Mutating a minibinder against a bacterial two-component response regulator

The target is a bacterial two-component response regulator, or possibly one domain of it.

Target sequence: MIAVVDDDPFVRDGLKNLLLSIDHNAMTFESAEEFLGAAEKDSVTCVVADVRMGGISGIEMQDRLKSTGFSAPIIFLTAHCDDATRTRALSGGAFAFLCKPFDEDELLASIGSALTSIQRI

Starting binder: QEIVVDDVEEYEVRVRPRRGKLVLSVDYRRRGSDEWGHAILLSEDPDAEVSVERRGRRVIPRLR

Structure prediction before any mutation:
């Protein structure tokens, strides 16, 4: 199960549709807080998250998830693509960091690589 | 199905088949913003009709 964490409903619905187009189901969350509190985290095998949201940032969410033993790969997809943000995300353990507007095939390839990485663990 | 995007300054539409389905993708930028949004509609019918209606700065992509 893939989790989509983004406060933009069009992005949540759009990514859910994109993933379904290649036969992947997704759960959507409108905030980092919602995802951090979700019981469904145990079924998540990959996270696609925005960095900048109305509450806790995606990078802070990553740090909190790491402290709880959450091990699924995190891919950031964000409009805020400065080098400092990319460096913080990747240094925090993100699997990939992608910029909006994004290439749909690139995103899907990154998700595929992330899911393969879980099989090696 | 349809989506209503308000306050659009620029947009680009792509239609792609994927695994026997039809994917309608819209990149859009709202007035006063440098940030691009991304809207995606999916139809299980690969022959679904595609339309994009413009009403000023409102853009309404549709499948069927």
């Amino acid at each position: 199960m893939i989790a989509v964490v983004d406060d933009d409903p069009f992005v949540r619905d759009g990514l859910k549709n994109l993933l379904l187009s290649i036969d992947h189901n997704a759960m959507t969350f409108e905030s980092a807080e919602e995802f951090l509190g979700a019981a469904e985290k145990d079924s998540v095998t990959c996270v696609v998250a925005d960095v900048r949201m109305g509450g806790i940032s995606g990078i802070e969410m990553q740090d909190r998830l790491k402290s709880t033993g959450f091990s699924a790969p995190i891919i950031f997809l964000t409009a805020h693509c400065d080098d400092a943000t990319r460096t913080r995300a990747l240094s925090g353990g993100a699997f990939a960091f992608l910029c909006k507007p994004f290439d749909e095939d690139e995103l899907l390839a990154s998700i595929g690589s992330a899911l393969t990485s879980i099989q090696r663990i | 199905q349809e989506i209503v995007v308000d306050d659009v300054e620029e947009y680009e539409v792509r239609v792609r088949p994927r695994r026997g389905k039809l994917v309608l993708s819209v990149d859009y930028r709202r007035r006063g913003s440098d940030e691009w949004g991304h809207a995606i509609l999916l139809s299980e019918d690969p022959d679904a009709e595609v339309s994009v209606e413009r009403r000023g700065r409102r853009v309404i992509p549709r499948l069927r």

Every structure and outcome here is computed rather than measured, so treat the effects as plausible but unverified predictions.

Round 1. I3->V shortens a side chain on the binder's first strand that rests against the target's F10. In this variant, the predicted interaction with the target is strengthened, and the mutation is kept. Valine still reaches F10, while the binder's H38 lets go of target E104 and settles against P101. The smaller residue may let the sheet seat a little differently, though the contacts don't show why that helps.

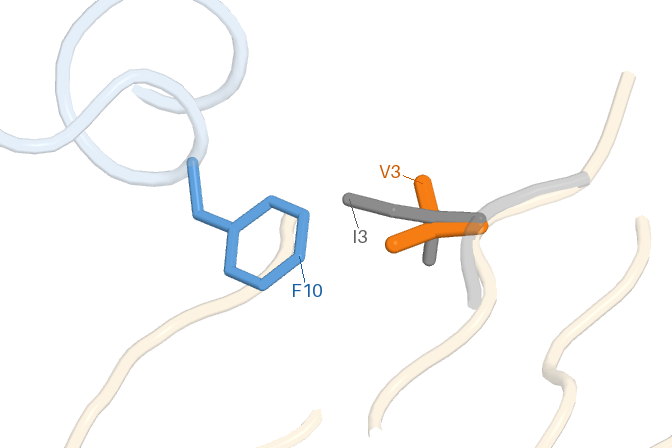
I3->V beside target F10, with the old side chain in gray, the new one in orange and target residues in blue. In every panel, a dashed line is a polar contact in that particular model; only those that persist from model to model count as bonds in the text.

Round 2. E35->K reverses the charge of a binder loop residue that lies against target A79. With this mutation, the binder's modelled hold loosens, so E35 stays. The lysine leaves A79 and forms salt bridges with target D7 and D50. That looks attractive, but the cost of stripping water from those charges may outweigh the pairing.

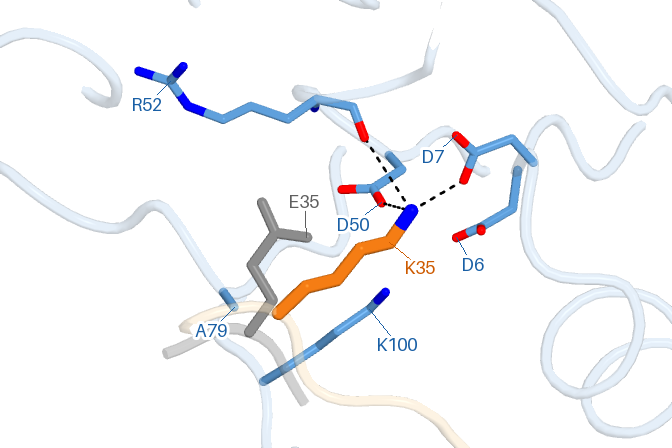
E35->K, with the old binder laid onto the new pose, among target D6, D7, D50, R52, A79 and K100.

Round 3. L42->Y changes a leucine on the binder's fourth strand that sits against N17, L20 and S21 of a target helix. With it in place, the binder is predicted to fall far short of the best design so far. No reliable bound arrangement emerges. A rigid ring with a hydroxyl presumably fits this patch less well than leucine does.

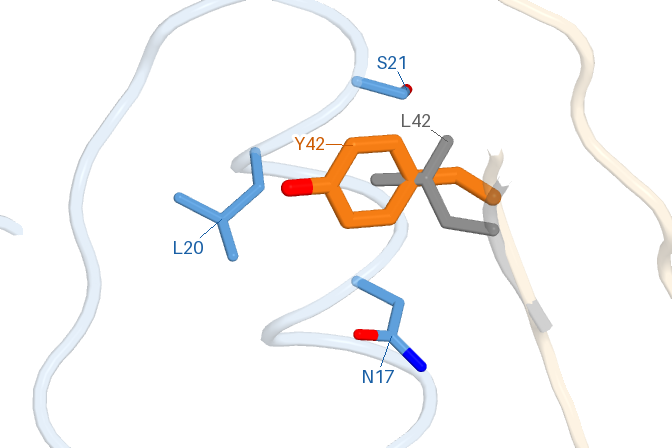
L42->Y beside target N17, L20 and S21.

Round 4. The mutations are R18->Y + I40->L. The binder's R18, on the second strand, touches target S21 and forms salt bridges with E104 and D105. Its I40, on the fourth, lies against target G14 and L18 and makes a backbone hydrogen bond to N17. With both in place, predicted binding is much weaker than for the best design so far, and the binder's placement becomes uncertain. Losing the positive charge or reshaping the hydrophobic contact could each be responsible.

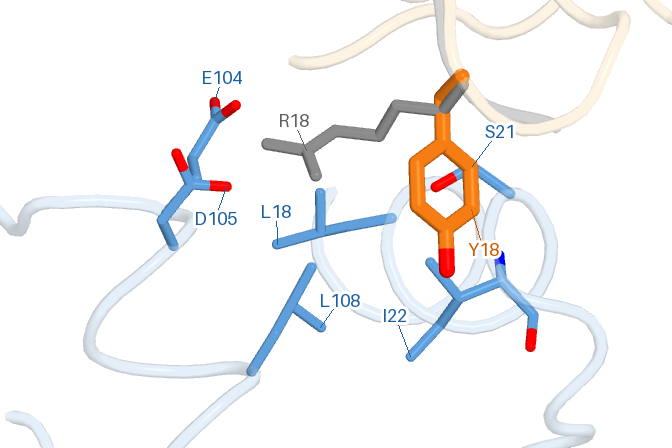
R18->Y, with the variant laid onto the earlier design's pose, near target L18, S21, I22, E104, D105 and L108.

Round 5. V23->Y enlarges a residue on the binder's third strand that only grazes target S21. The variant probably binds much worse, going by the prediction, and has no dependable docked position. A faint contact need not mean spare room: tyrosine may simply be too big to fit between the sheet and the target helix.

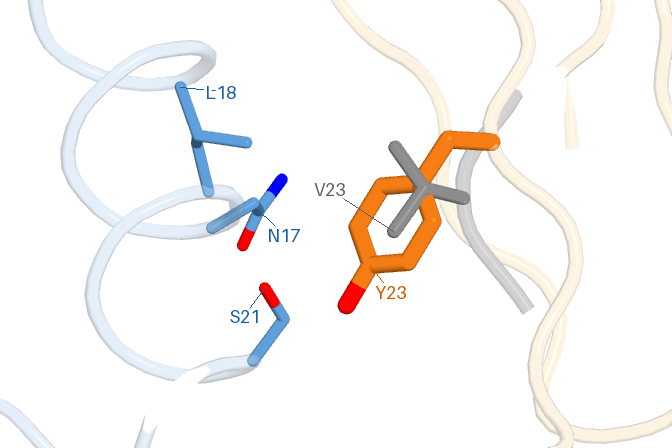
V23->Y near target N17, L18 and S21.

Round 6. Y28->L replaces a third-strand aromatic residue of the binder that leans on target F10. I'd call this a predicted loser for binding. Leucine keeps no consistent contact with the target, which suggests that tyrosine's reach and flat ring are what engage F10.

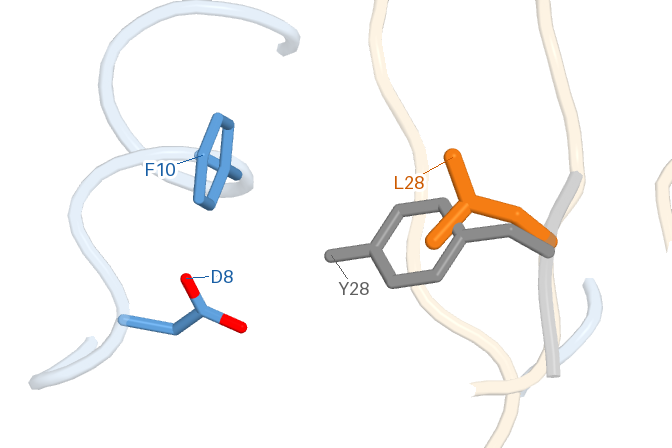
Y28->L near target D8 and F10.

Round 7. S25->E changes a serine on the binder's third strand that hydrogen-bonds to target E104. In this variant, the computed interaction is greatly weakened, and no trustworthy complex is found. The likely trouble is that a small hydrogen-bond donor becomes a longer, negative side chain facing another negative charge.

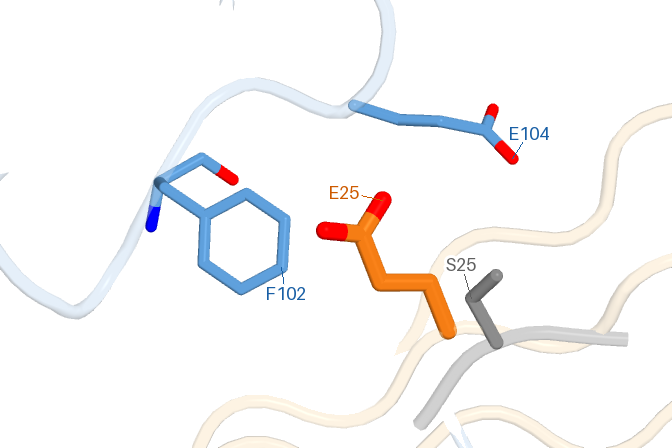
S25->E near target F102 and E104.

Round 8. R19->H alters a binder loop arginine that lies against target I22, hydrogen-bonds to its backbone and forms a salt bridge with D23. With this mutation, the predicted grip loosens. Histidine keeps the packing on I22 but neither polar interaction, probably because it is shorter and mostly uncharged. The binder's H38 also swings from target P101 back to E104.

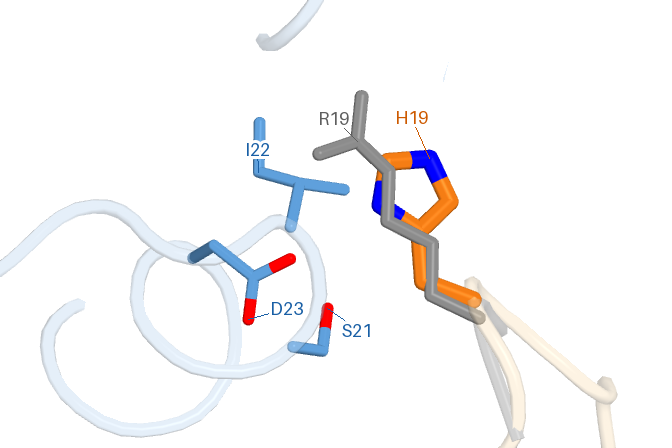
R19->H beside target S21, I22 and D23.

Round 9. S25->H puts a ring in place of the binder serine that hydrogen-bonds to target E104. The binder is predicted to badly underperform the best design so far, and its position on the target is unresolved. Histidine can donate a hydrogen bond and carries no negative charge, so repulsion cannot explain both this result and round 7. Limited space is the simpler common explanation.

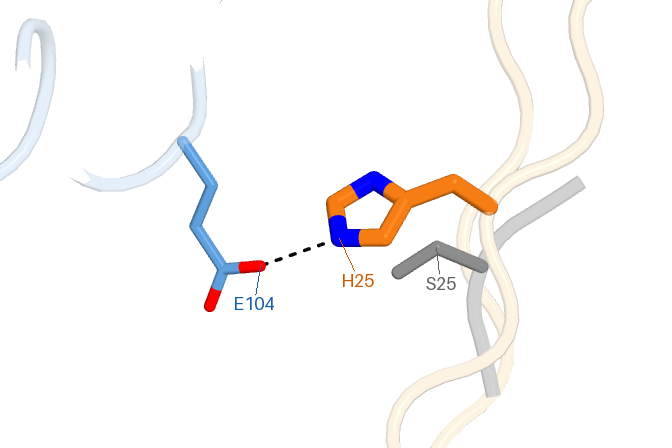
S25->H beside target E104.

Round 10. R18->L, on its own, swaps out the binder arginine that touches target S21 and pairs with E104 and D105. Predicted binding is weaker than for the best design so far, again without a convincing bound structure. Neither leucine nor the tyrosine of round 4 can form salt bridges, so I infer that this acidic patch favors a long, positive side chain.

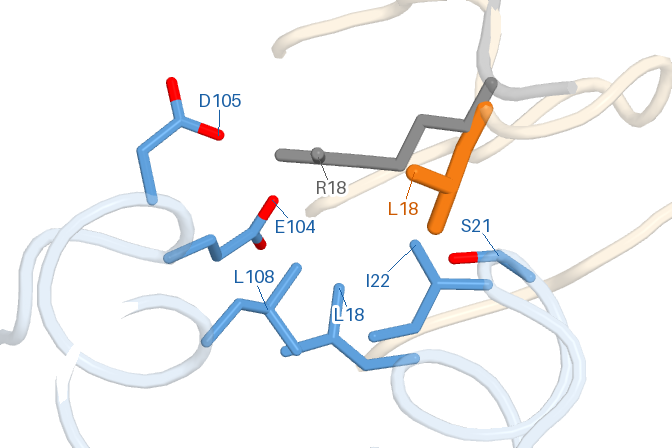
R18->L, with the variant laid onto the earlier design's pose, near target L18, S21, I22, E104, D105 and L108.

Round 11. H38->V changes a histidine on the binder's fourth strand that currently rests on P101 and F102 in a target loop. This variant probably binds better, according to the prediction, and is carried forward along with I3->V. Valine retains the F102 contact, the binder's D27 now meets P101, and its Y28 gains a hydrogen bond to target D8. A compact, nonpolar residue that favors strands may suit F102 and let its neighbors come closer.

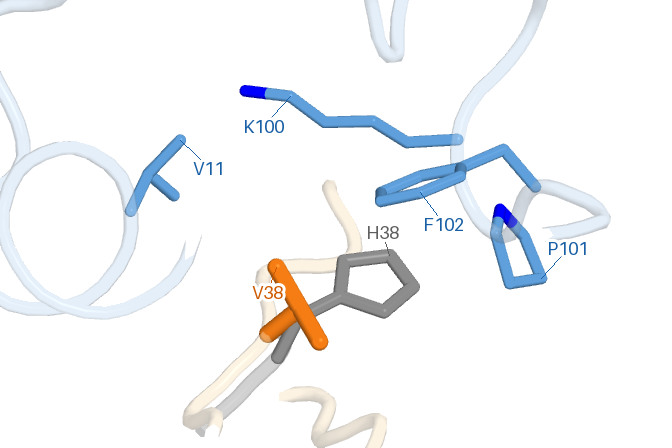
H38->V near target V11, K100, P101 and F102.

Round 12. The mutations are V23->T + A39->V. The binder's V23 only brushes target S21 and E104, and its A39, on the fourth strand, just skims F10. I'd call the pair a big predicted winner, and both are kept. V39 now packs properly against F10, while T23 stays in light contact with S21 and the hydrogen bond from Y28 to target D8 disappears. Extra hydrophobic surface on F10 is a tempting explanation, but threonine may also suit its polar surroundings at much the same size as valine. Neither mutation is tested alone, so neither gets the credit.

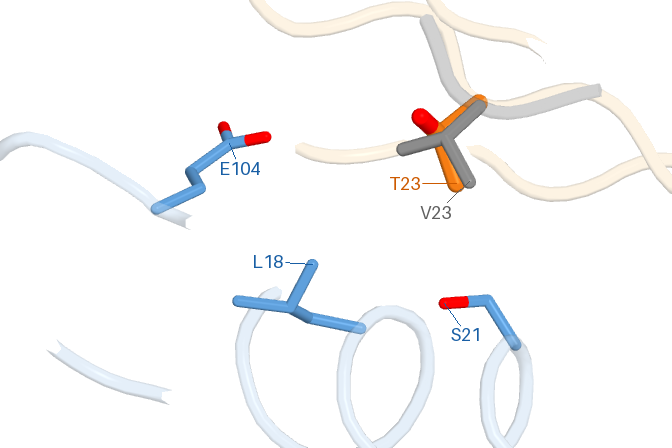
V23->T near target L18, S21 and E104.

Round 13. D27->F + L42->W installs aromatics at the binder's third-strand contact with target P101 and at its contact with N17, L20 and S21. In this variant, the modelled interaction is sharply weakened. Locally things look fine: F27 touches P101 and F102, and W42 keeps leucine's partners and adds a hydrogen bond to the N17 backbone. Elsewhere, the binder's R14 trades its salt bridge with target E104 for a hydrogen bond to the F102 backbone, and R18 loses its packing against target L18 and S21. Y28 regains its bond to target D8. The added bulk may push the sheet out of position, which would fit round 3, though either mutation could be the cause.

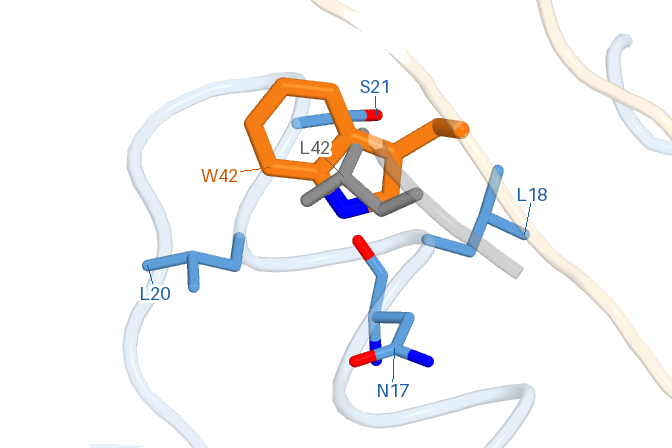
L42->W beside target N17, L18, L20 and S21.

Round 14. V4->K puts a charge on the binder's first strand, where valine has only a glancing contact with target F10. With this mutation, the predicted hold is essentially unchanged, and V4 stays. Lysine is just as marginal a contact. Side chains alternate along a strand, so this one probably points away from the face that V3 and V5 present to F10.

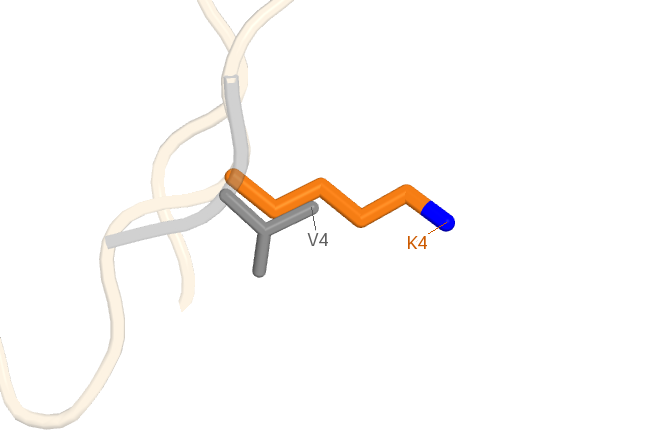
V4->K, with no target residue close enough to be drawn.

Round 15. K21->I replaces a lysine on the binder's third strand that forms a salt bridge with target D23 and hydrogen-bonds to the L20 backbone. The binder is expected to trail the best design so far by a wide margin. Isoleucine packs against target S21 but can make neither polar interaction. The binder's R18 also loses target L18, S21 and E104, while the R14 and Y28 hydrogen bonds of round 13 reappear. The lysine seems to anchor this end of the interface and help keep R18 seated.

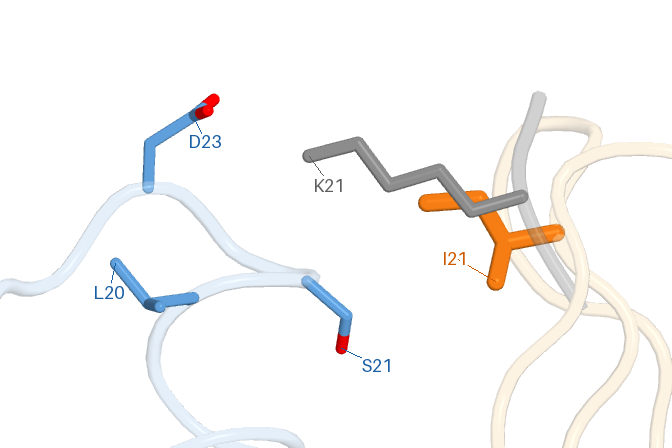
K21->I near target L20, S21 and D23.

Round 16. R16->K exchanges one positive residue for another on the binder's second strand, where arginine pairs with target D105. Computed binding is about the same as for the best design so far, and R16 is retained. Lysine makes the same salt bridge, so charge apparently matters more here than the shape of the group carrying it.

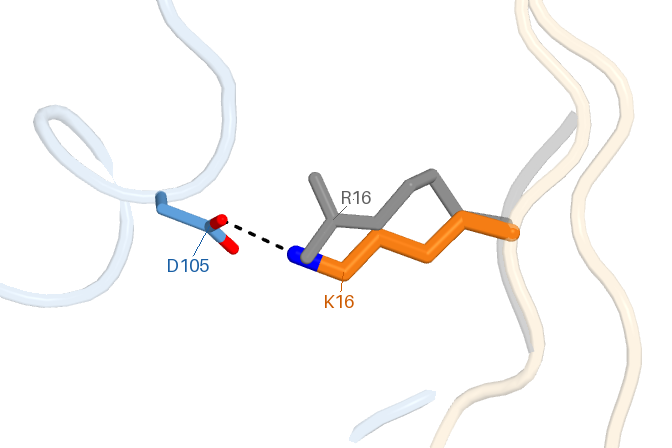
R16->K beside target D105.

Round 17. The mutations are E35->G + I40->L. The binder's E35 touches target A79, and its I40 lies against G14 and L18 with a backbone hydrogen bond to N17. This variant probably binds far worse, as modelled, and settles into no clear position. Glycine removes the side chain that meets A79 and may loosen the loop, while leucine branches differently from isoleucine and favors strands less. I40->L also features in the large drop of round 4, which makes it a suspect, but it is never tried alone.

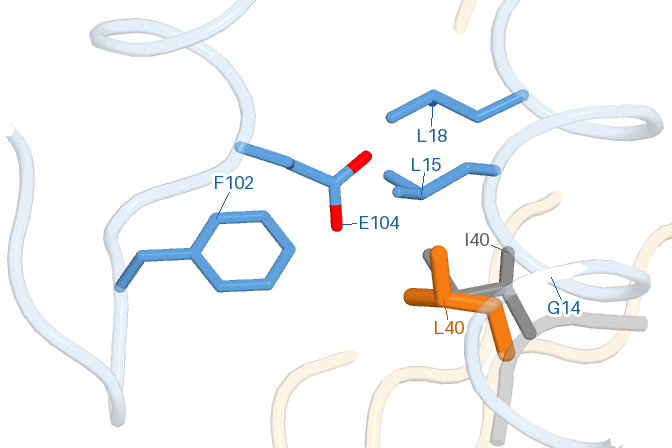
I40->L near target G14, L15, L18, F102 and E104.

Round 18. Y28->V puts a short, branched residue where the binder's tyrosine meets target F10. I'd call this a heavy predicted loser. Like leucine in round 6, valine makes no lasting contact with the target. Both results suggest that hydrophobicity is not enough without the reach of the ring.

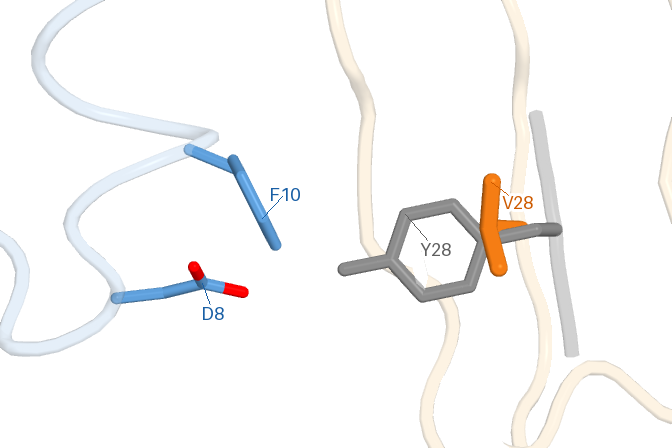
Y28->V near target D8 and F10.

The best design overall is the one from round 12, carrying I3->V + V23->T + H38->V + A39->V. It is predicted to bind far better than the starting binder, and its modelled interface is a confident one.

Final binder: QEVVVDDVEEYEVRVRPRRGKLTLSVDYRRRGSDEWGVVILLSEDPDAEVSVERRGRRVIPRLR

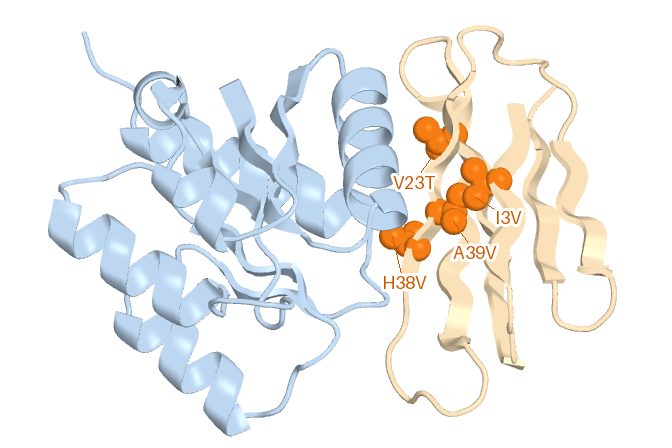
The whole final complex, with the target in pale blue, the binder in pale orange and side chains that differ from the start as orange spheres.

So what does this target want? The predictions favor a closely fitted sheet, with compact nonpolar residues against the target's hydrophobic spots. The binder's V3, V5 and V39 gather around target F10, together with Y28, where the aromatic beats both aliphatic replacements. Binder V38 covers target F102, with D27 and W36 against P101 and E35 against A79. Along the target helix running from G14 to S21, the favored binder residues remain I40 and L42.

The predictions also favor positive charges facing the target's acidic side chains. The binder's R14, R16 and R18 serve target E104 and D105, with lysine an equal substitute at position 16, and its R19 and K21 serve D23. Binder positions 23 and 25 do best small, with threonine at the first and a serine that hydrogen-bonds to target E104 at the second.

The things to avoid are bulky side chains at binder positions 23, 25 and 42, smaller aliphatic ones at 28, and loss of the positive charge at 18, 19 or 21. Be wary, too, of judging a mutation by its new contacts alone, since rounds 2 and 13 both add appealing ones and are still predicted to bind worse.